Engineer: What stands out at this site on the DUF1311 domain-containing protein from Pseudomonas fluorescens?

Analyst: A tyrosine on one of the target's helices, with methionine and valine nearby and several lysines and arginines around them. All structures and binding effects here are computed, not measured, and may be mistaken.

Engineer: The target sequence is: MHGRLYLSALLLAGPALASEPSRYSYDEAPTDGYMYAVRYQQAKLACESLPDDLEADYAKAMRLTKEASPKFERTYAKGLTANIRWRKPATSEDQQQECEQSQHALRVTVNLARQWFPGGW

Our first baseline, an 89-residue minibinder, is: MPDFAAYPGYSFSPEDLERFRSQARRLIPGDPEAERILDEALELIAASPEHEDQYLELKHRVFQAVALGRGSPEAIREILREELEEILR

Would you expect mutating the binder's His60 to Pro to help it engage the target?

Analyst: No, it should hinder engagement severely. His60 sits in helix 3, the binder's main contact helix, against the target's Tyr34 and Val38. With proline, no reliable bound arrangement emerges. Proline removes the aromatic ring and cannot donate a backbone hydrogen bond, so it probably disturbs the helix too.

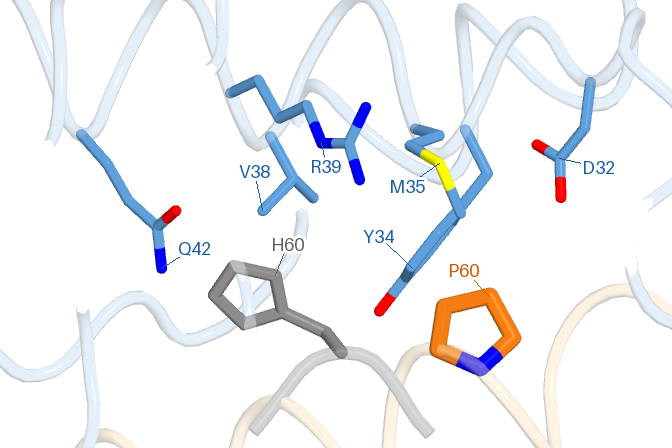
His60 to Pro near the target's Tyr34, Met35 and Val38, with the old side chain gray, the new one orange and target residues blue. Dashes in these pictures mark polar contacts in a single prediction; only those that persist from model to model count as bonds in the text.

Engineer: What verdict would you give Glu52 to Gln?

Analyst: Very unfavourable; predicted binding drops sharply. Glu52, in helix 3, forms salt bridges with the target's Arg74 and Lys78 and rests against that lysine. The variant has no dependable placement on the target. Glutamine is nearly the same shape but neutral, which suggests the negative charge is what matters.

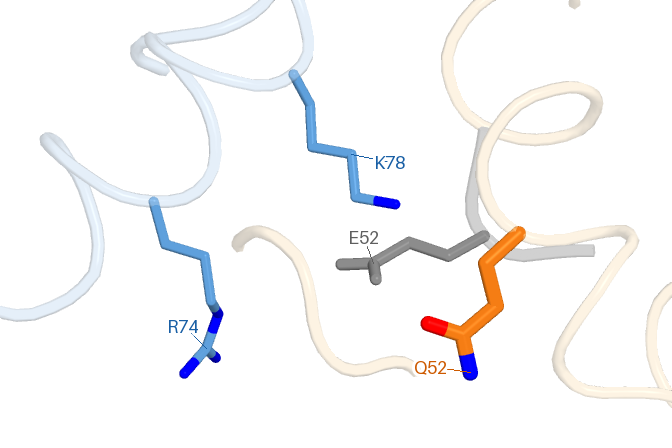
Glu52 to Gln beside the target's Arg74 and Lys78.

Engineer: Is binding enhanced by the Glu57 to Asn variant?

Analyst: No, it is predicted to be diminished. From helix 3, Glu57 hydrogen-bonds to the target's Tyr34 and pairs with its Arg85. Asparagine is shorter and uncharged, so it may struggle to replace either interaction, and the docking becomes uncertain.

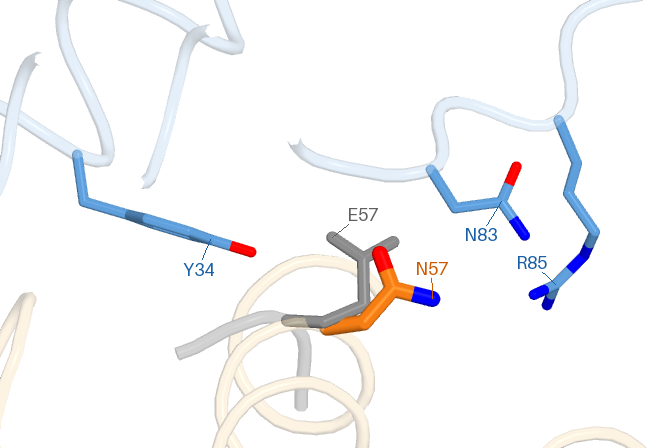
Glu57 to Asn with the target's Tyr34, Asn83 and Arg85.

Engineer: Does the Lys59 to Ala variant retain, exceed or fall short of the baseline's binding?

Analyst: It falls short in the prediction. Lys59 reaches from helix 3 to form a salt bridge with Asp32 in a target loop. Alanine suits a helix but has neither the reach nor the charge for that pairing, a likely reason why no clear binding mode appears.

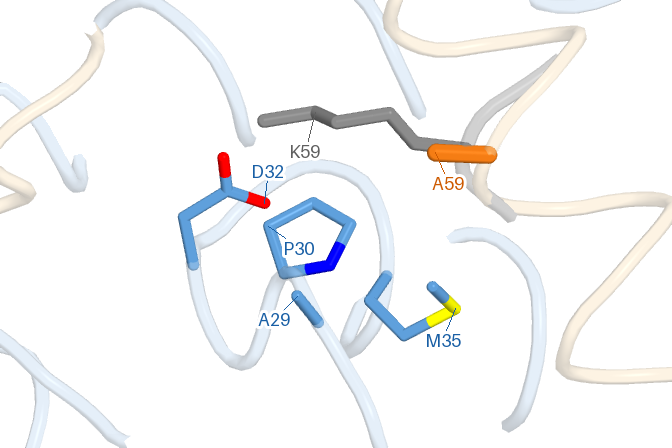
Lys59 to Ala near the target's Pro30, Asp32 and Met35.

Engineer: Would you expect Leu56 to Glu to help?

Analyst: No, it should hinder engagement badly. Leu56, also in helix 3, nestles against the target's Tyr34, Thr75 and Lys78. With glutamate the complex is poorly defined. A nearby lysine might seem to invite an acid, but lysine's long hydrocarbon stem is also a packing surface, and burying a carboxylate there probably costs too much lost hydration.

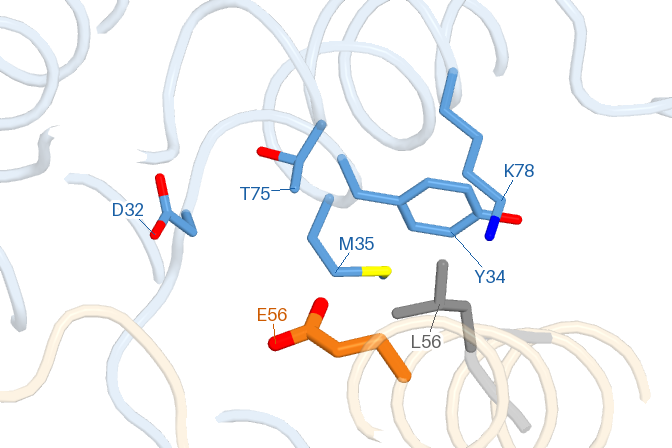
Leu56 to Glu among the target's Tyr34, Thr75 and Lys78.

Engineer: What is your verdict on His60 to Arg?

Analyst: Strongly unfavourable; modelled binding goes far down. Histidine's compact ring lies on the target's Tyr34 and Val38, whereas the arginine variant finds no convincing fit. A long, flexible, charged side chain is plausibly a poor match for that largely nonpolar patch.

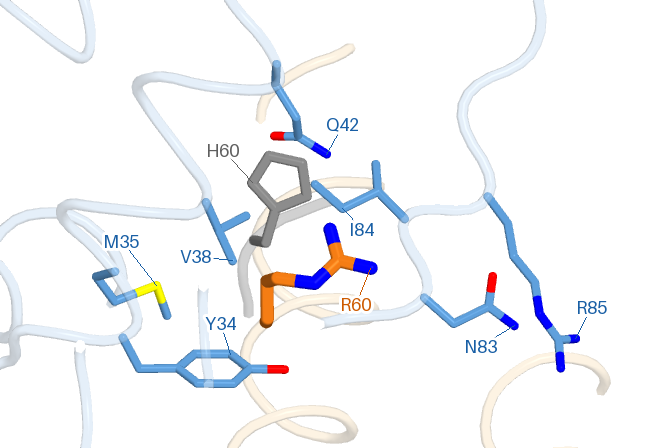
His60 to Arg with the target's Tyr34, Val38, Gln42 and Arg85.

Engineer: Is binding enhanced by combining Arg19 to Leu with Asp53 to Met?

Analyst: No, predicted binding is greatly diminished. Arg19, in helix 1, only grazes the target's Tyr6, while Asp53, in helix 3, forms a salt bridge with its Lys78. The variant cannot be placed reliably. Losing the salt bridge is the more obvious suspect, but this variant cannot separate the two mutations.

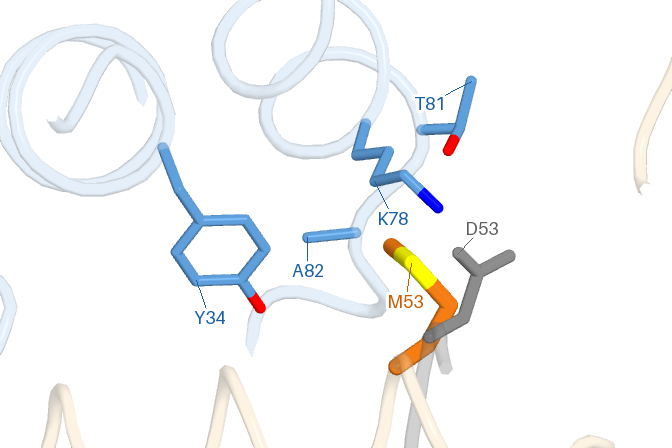
Asp53 to Met near the target's Tyr34, Lys78, Thr81 and Ala82.

Engineer: How does Leu56 to Gln together with Glu83 to Leu compare with the baseline?

Analyst: It is expected to fall far short. Leu56 loses its nonpolar character against the target's Tyr34, Thr75 and Lys78, and position 83, in helix 4, loses the charge that pairs with the target's Arg85. No trustworthy complex results, and either mutation or both could be responsible.

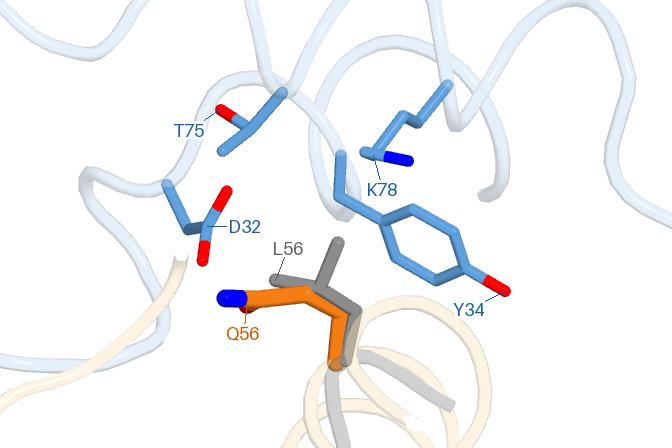
Leu56 to Gln laid onto the baseline pose, with the target's Tyr34, Thr75 and Lys78.

Engineer: Would you expect Leu56 to His to improve engagement?

Analyst: No, it should be a major hindrance. Leucine's fit against the target's Tyr34, Thr75 and Lys78 gives way to an unresolved interface. Histidine is flat and polar, and presumably cannot fill that space as a branched hydrocarbon does. Avoiding glutamate's negative charge does not seem to be enough.

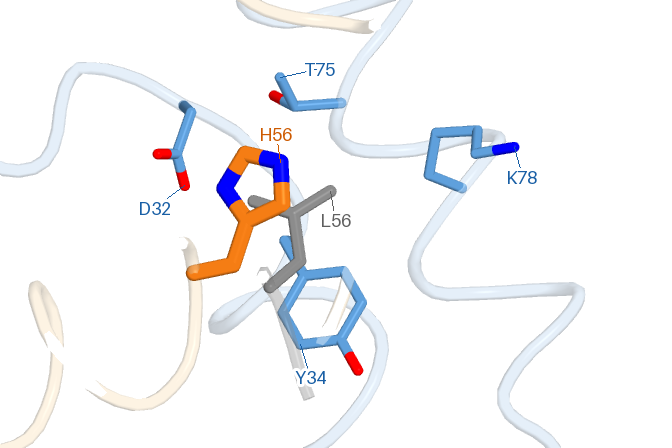
Leu56 to His among the target's Asp32, Tyr34, Thr75 and Lys78.

Engineer: What verdict would you give Asp53 to Ile?

Analyst: Very unfavourable; computed binding falls steeply. Isoleucine cannot make aspartate's salt bridge with the target's Lys78, and the binder's position becomes uncertain. Here a mutation at 53 is enough by itself. With the methionine variant, that suggests this position needs its acid more than extra hydrophobic surface.

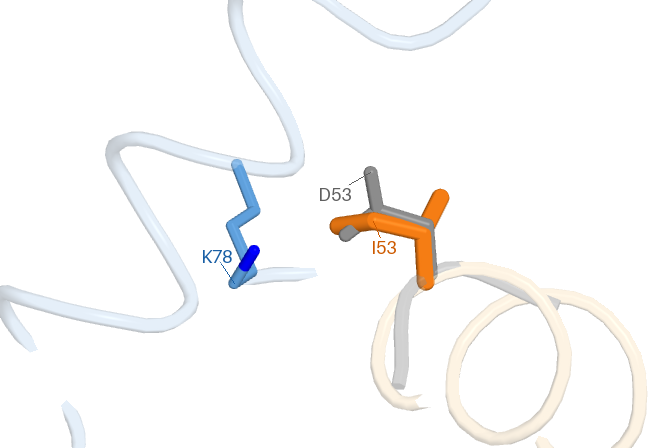
Asp53 to Ile laid onto the baseline pose, beside the target's Lys78.

Engineer: Is binding enhanced by His60 to Phe?

Analyst: Yes, it is predicted to be enhanced. Phenylalanine keeps histidine's contacts with the target's Tyr34 and Val38 and adds Met35. The binder shifts, and its Arg61 no longer sits close to the like-charged Arg85 of the target. A nonpolar ring seems to suit this patch better than histidine, arginine or proline, and eased repulsion may contribute. The Phe60 variant becomes the baseline.

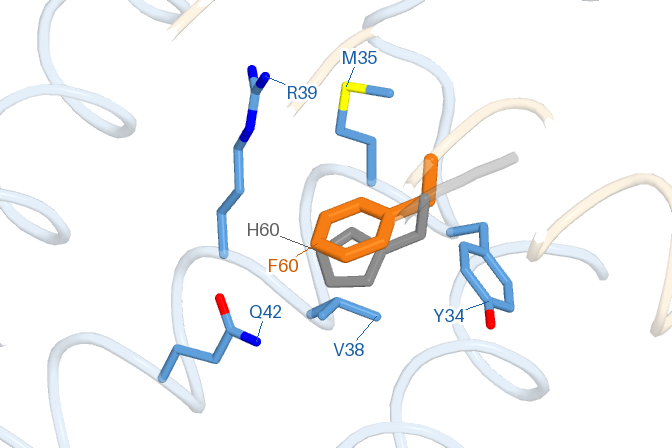
His60 to Phe with the target's Tyr34, Met35 and Val38.

Engineer: Does Leu56 to Asp retain, exceed or fall short of that baseline's binding?

Analyst: It falls far short in the model. Leucine still lies against the target's Tyr34, Thr75 and Lys78 in the baseline, but aspartate yields no credible docking. It is short, charged and less comfortable in a helix. Every polar replacement so far fares poorly, which points to a need for hydrophobic packing.

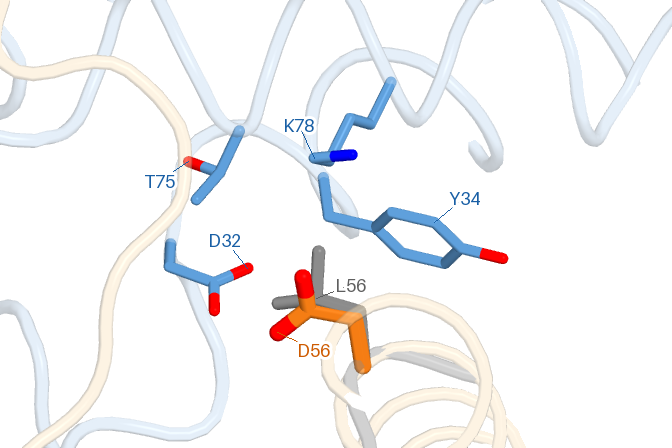
Leu56 to Asp laid onto the baseline pose, with the target's Tyr34, Thr75 and Lys78.

Engineer: Would you expect Asp3 to Ala to help?

Analyst: Yes, it should help. Position 3 lies in a loop near the binder's N-terminus, and neither residue makes lasting contact with the target. The binder repositions: its Ala67 picks up packing on the target's Val108, a contact the starting design also has, while its Glu52 loses the salt bridge to Lys78. These contacts don't explain the gain. Ala3 joins Phe60 in the baseline.

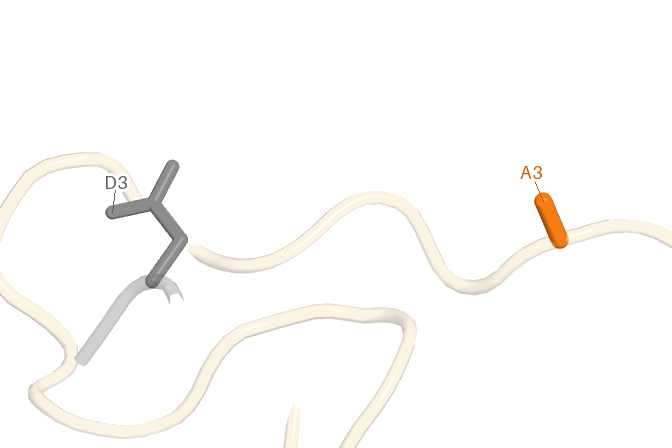
Asp3 to Ala, with the old binder laid onto the new pose and no target residue close enough to draw.

Engineer: What is your verdict on Glu52 to Arg with Val66 to Pro?

Analyst: Strongly unfavourable; predicted binding plunges, and no well-defined complex forms. Glu52 pairs with the target's Arg74 in this baseline, so arginine would set positive against positive. Val66 has no consistent target contact, but proline there could kink helix 3. Both are plausible causes, and their shares are unknown.

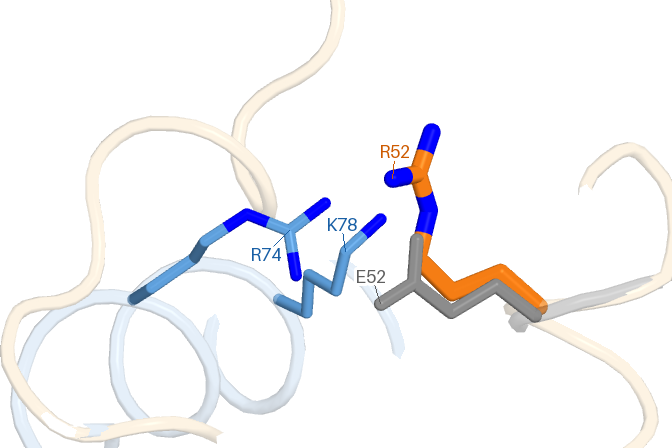
Glu52 to Arg laid onto the baseline pose, near the target's Arg74 and Lys78.

Engineer: Is binding enhanced by Asp16 to Glu together with Asp31 to His?

Analyst: Yes, the prediction has it enhanced. Neither aspartate holds a steady contact with the target. After a shift in pose, Glu16 in helix 1 forms a salt bridge with the target's Lys71, while His31, in a loop, still has no regular partner. Glutamate's extra methylene may supply the necessary reach, though neither mutation can be credited alone. Both enter the baseline.

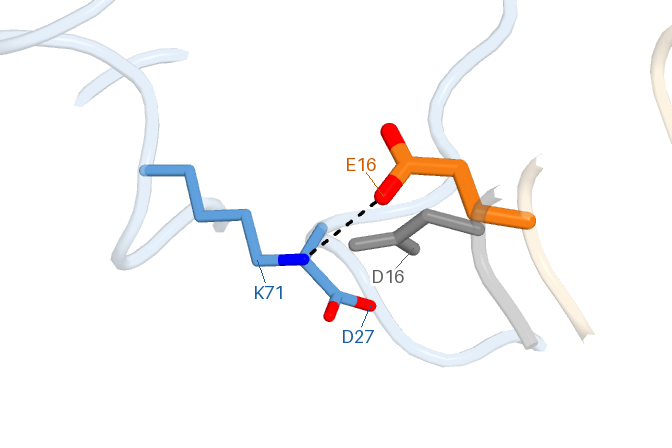
Asp16 to Glu with the target's Asp27 and Lys71.

Engineer: Does Ala67 to Val retain, exceed or fall short of the baseline's binding?

Analyst: It is predicted to fall far short. Ala67, in helix 3, touches the target's Val108 and makes a backbone hydrogen bond to its His104. Valine keeps both and adds Ala105. The binder moves, bringing its Arg70 onto His104 and its Glu83 into a salt bridge with Arg85. However, its Ser11 loses a hydrogen bond to the target's Arg74, and its Arg19 leaves Glu28. The extra bulk may lever the binder out of a better fit, so added contacts need not mean improvement.

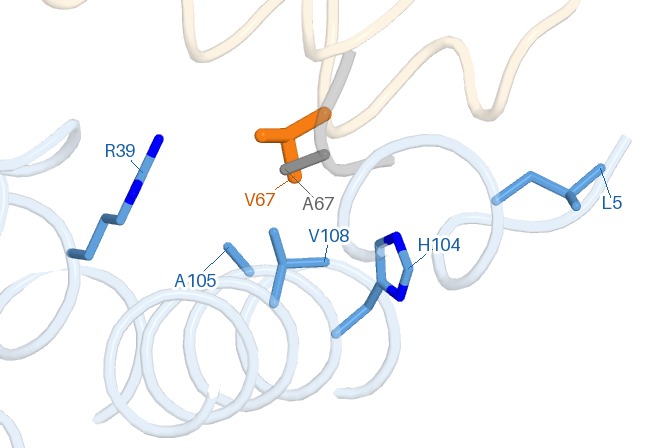
Ala67 to Val near the target's His104, Ala105 and Val108.

Engineer: Would you expect Ala67 to Phe with Leu68 to Lys to help?

Analyst: No, it should hinder engagement greatly. Phe67 lies against the target's Arg39, Ala105 and Val108 but lacks the backbone bond to His104. Lys68 keeps leucine's packing on Gln101 and adds a backbone bond to it, contact with Gln42 and a salt bridge with Glu98.

The pose changes too. The binder's Glu57 pairs with the target's Arg85, but its Arg61 presses against that same positive residue. Its Ser11 loses the backbone bond to Lys71, Arg19 leaves Glu28, and Leu56 leaves Thr75. Crowding at 67 would fit the valine result, although Lys68 may share the blame.

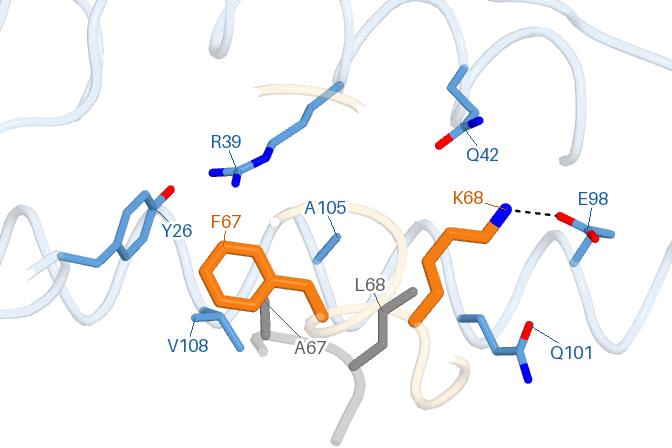
Ala67 to Phe and Leu68 to Lys with the target's Arg39, Glu98, Gln101, Ala105 and Val108.

Engineer: Which design comes out best overall?

Analyst: The one carrying Asp3 to Ala, Asp16 to Glu, Asp31 to His and His60 to Phe. It is predicted to bind far better than the starting design, with a confidently modelled interface.

Its sequence is: MPAFAAYPGYSFSPEELERFRSQARRLIPGHPEAERILDEALELIAASPEHEDQYLELKFRVFQAVALGRGSPEAIREILREELEEILR

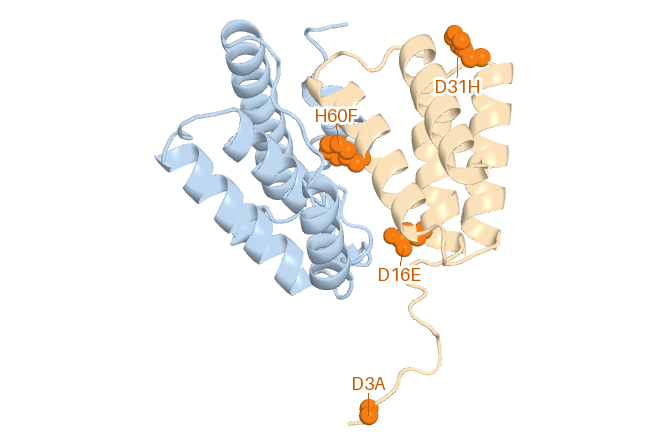
The final complex, with the target pale blue, the binder pale orange and side chains that differ from the start as orange spheres.

Engineer: So what does this target want from a binder?

Analyst: The predictions favour a helix with a nonpolar centre: Leu56 against the target's Tyr34, Thr75 and Lys78, and Phe60 against Tyr34, Met35 and Val38. The binder's Phe63 also covers Met35, though no variant probes it.

Around that centre they favour complementary charges: Glu52 facing the target's Arg74 and Lys78, Asp53 facing Lys78, Lys59 facing Asp32, and possibly Glu16 reaching Lys71. Glu57 is preferred over asparagine in the starting design, although its contacts are absent from the final one. Near the target's His104 and Val108, they favour a small residue such as Ala67.

They disfavour polar or charged side chains at 56, arginine at 60, removing the charges at 52, 53 or 59, extra bulk at 67, and proline within the contact helix.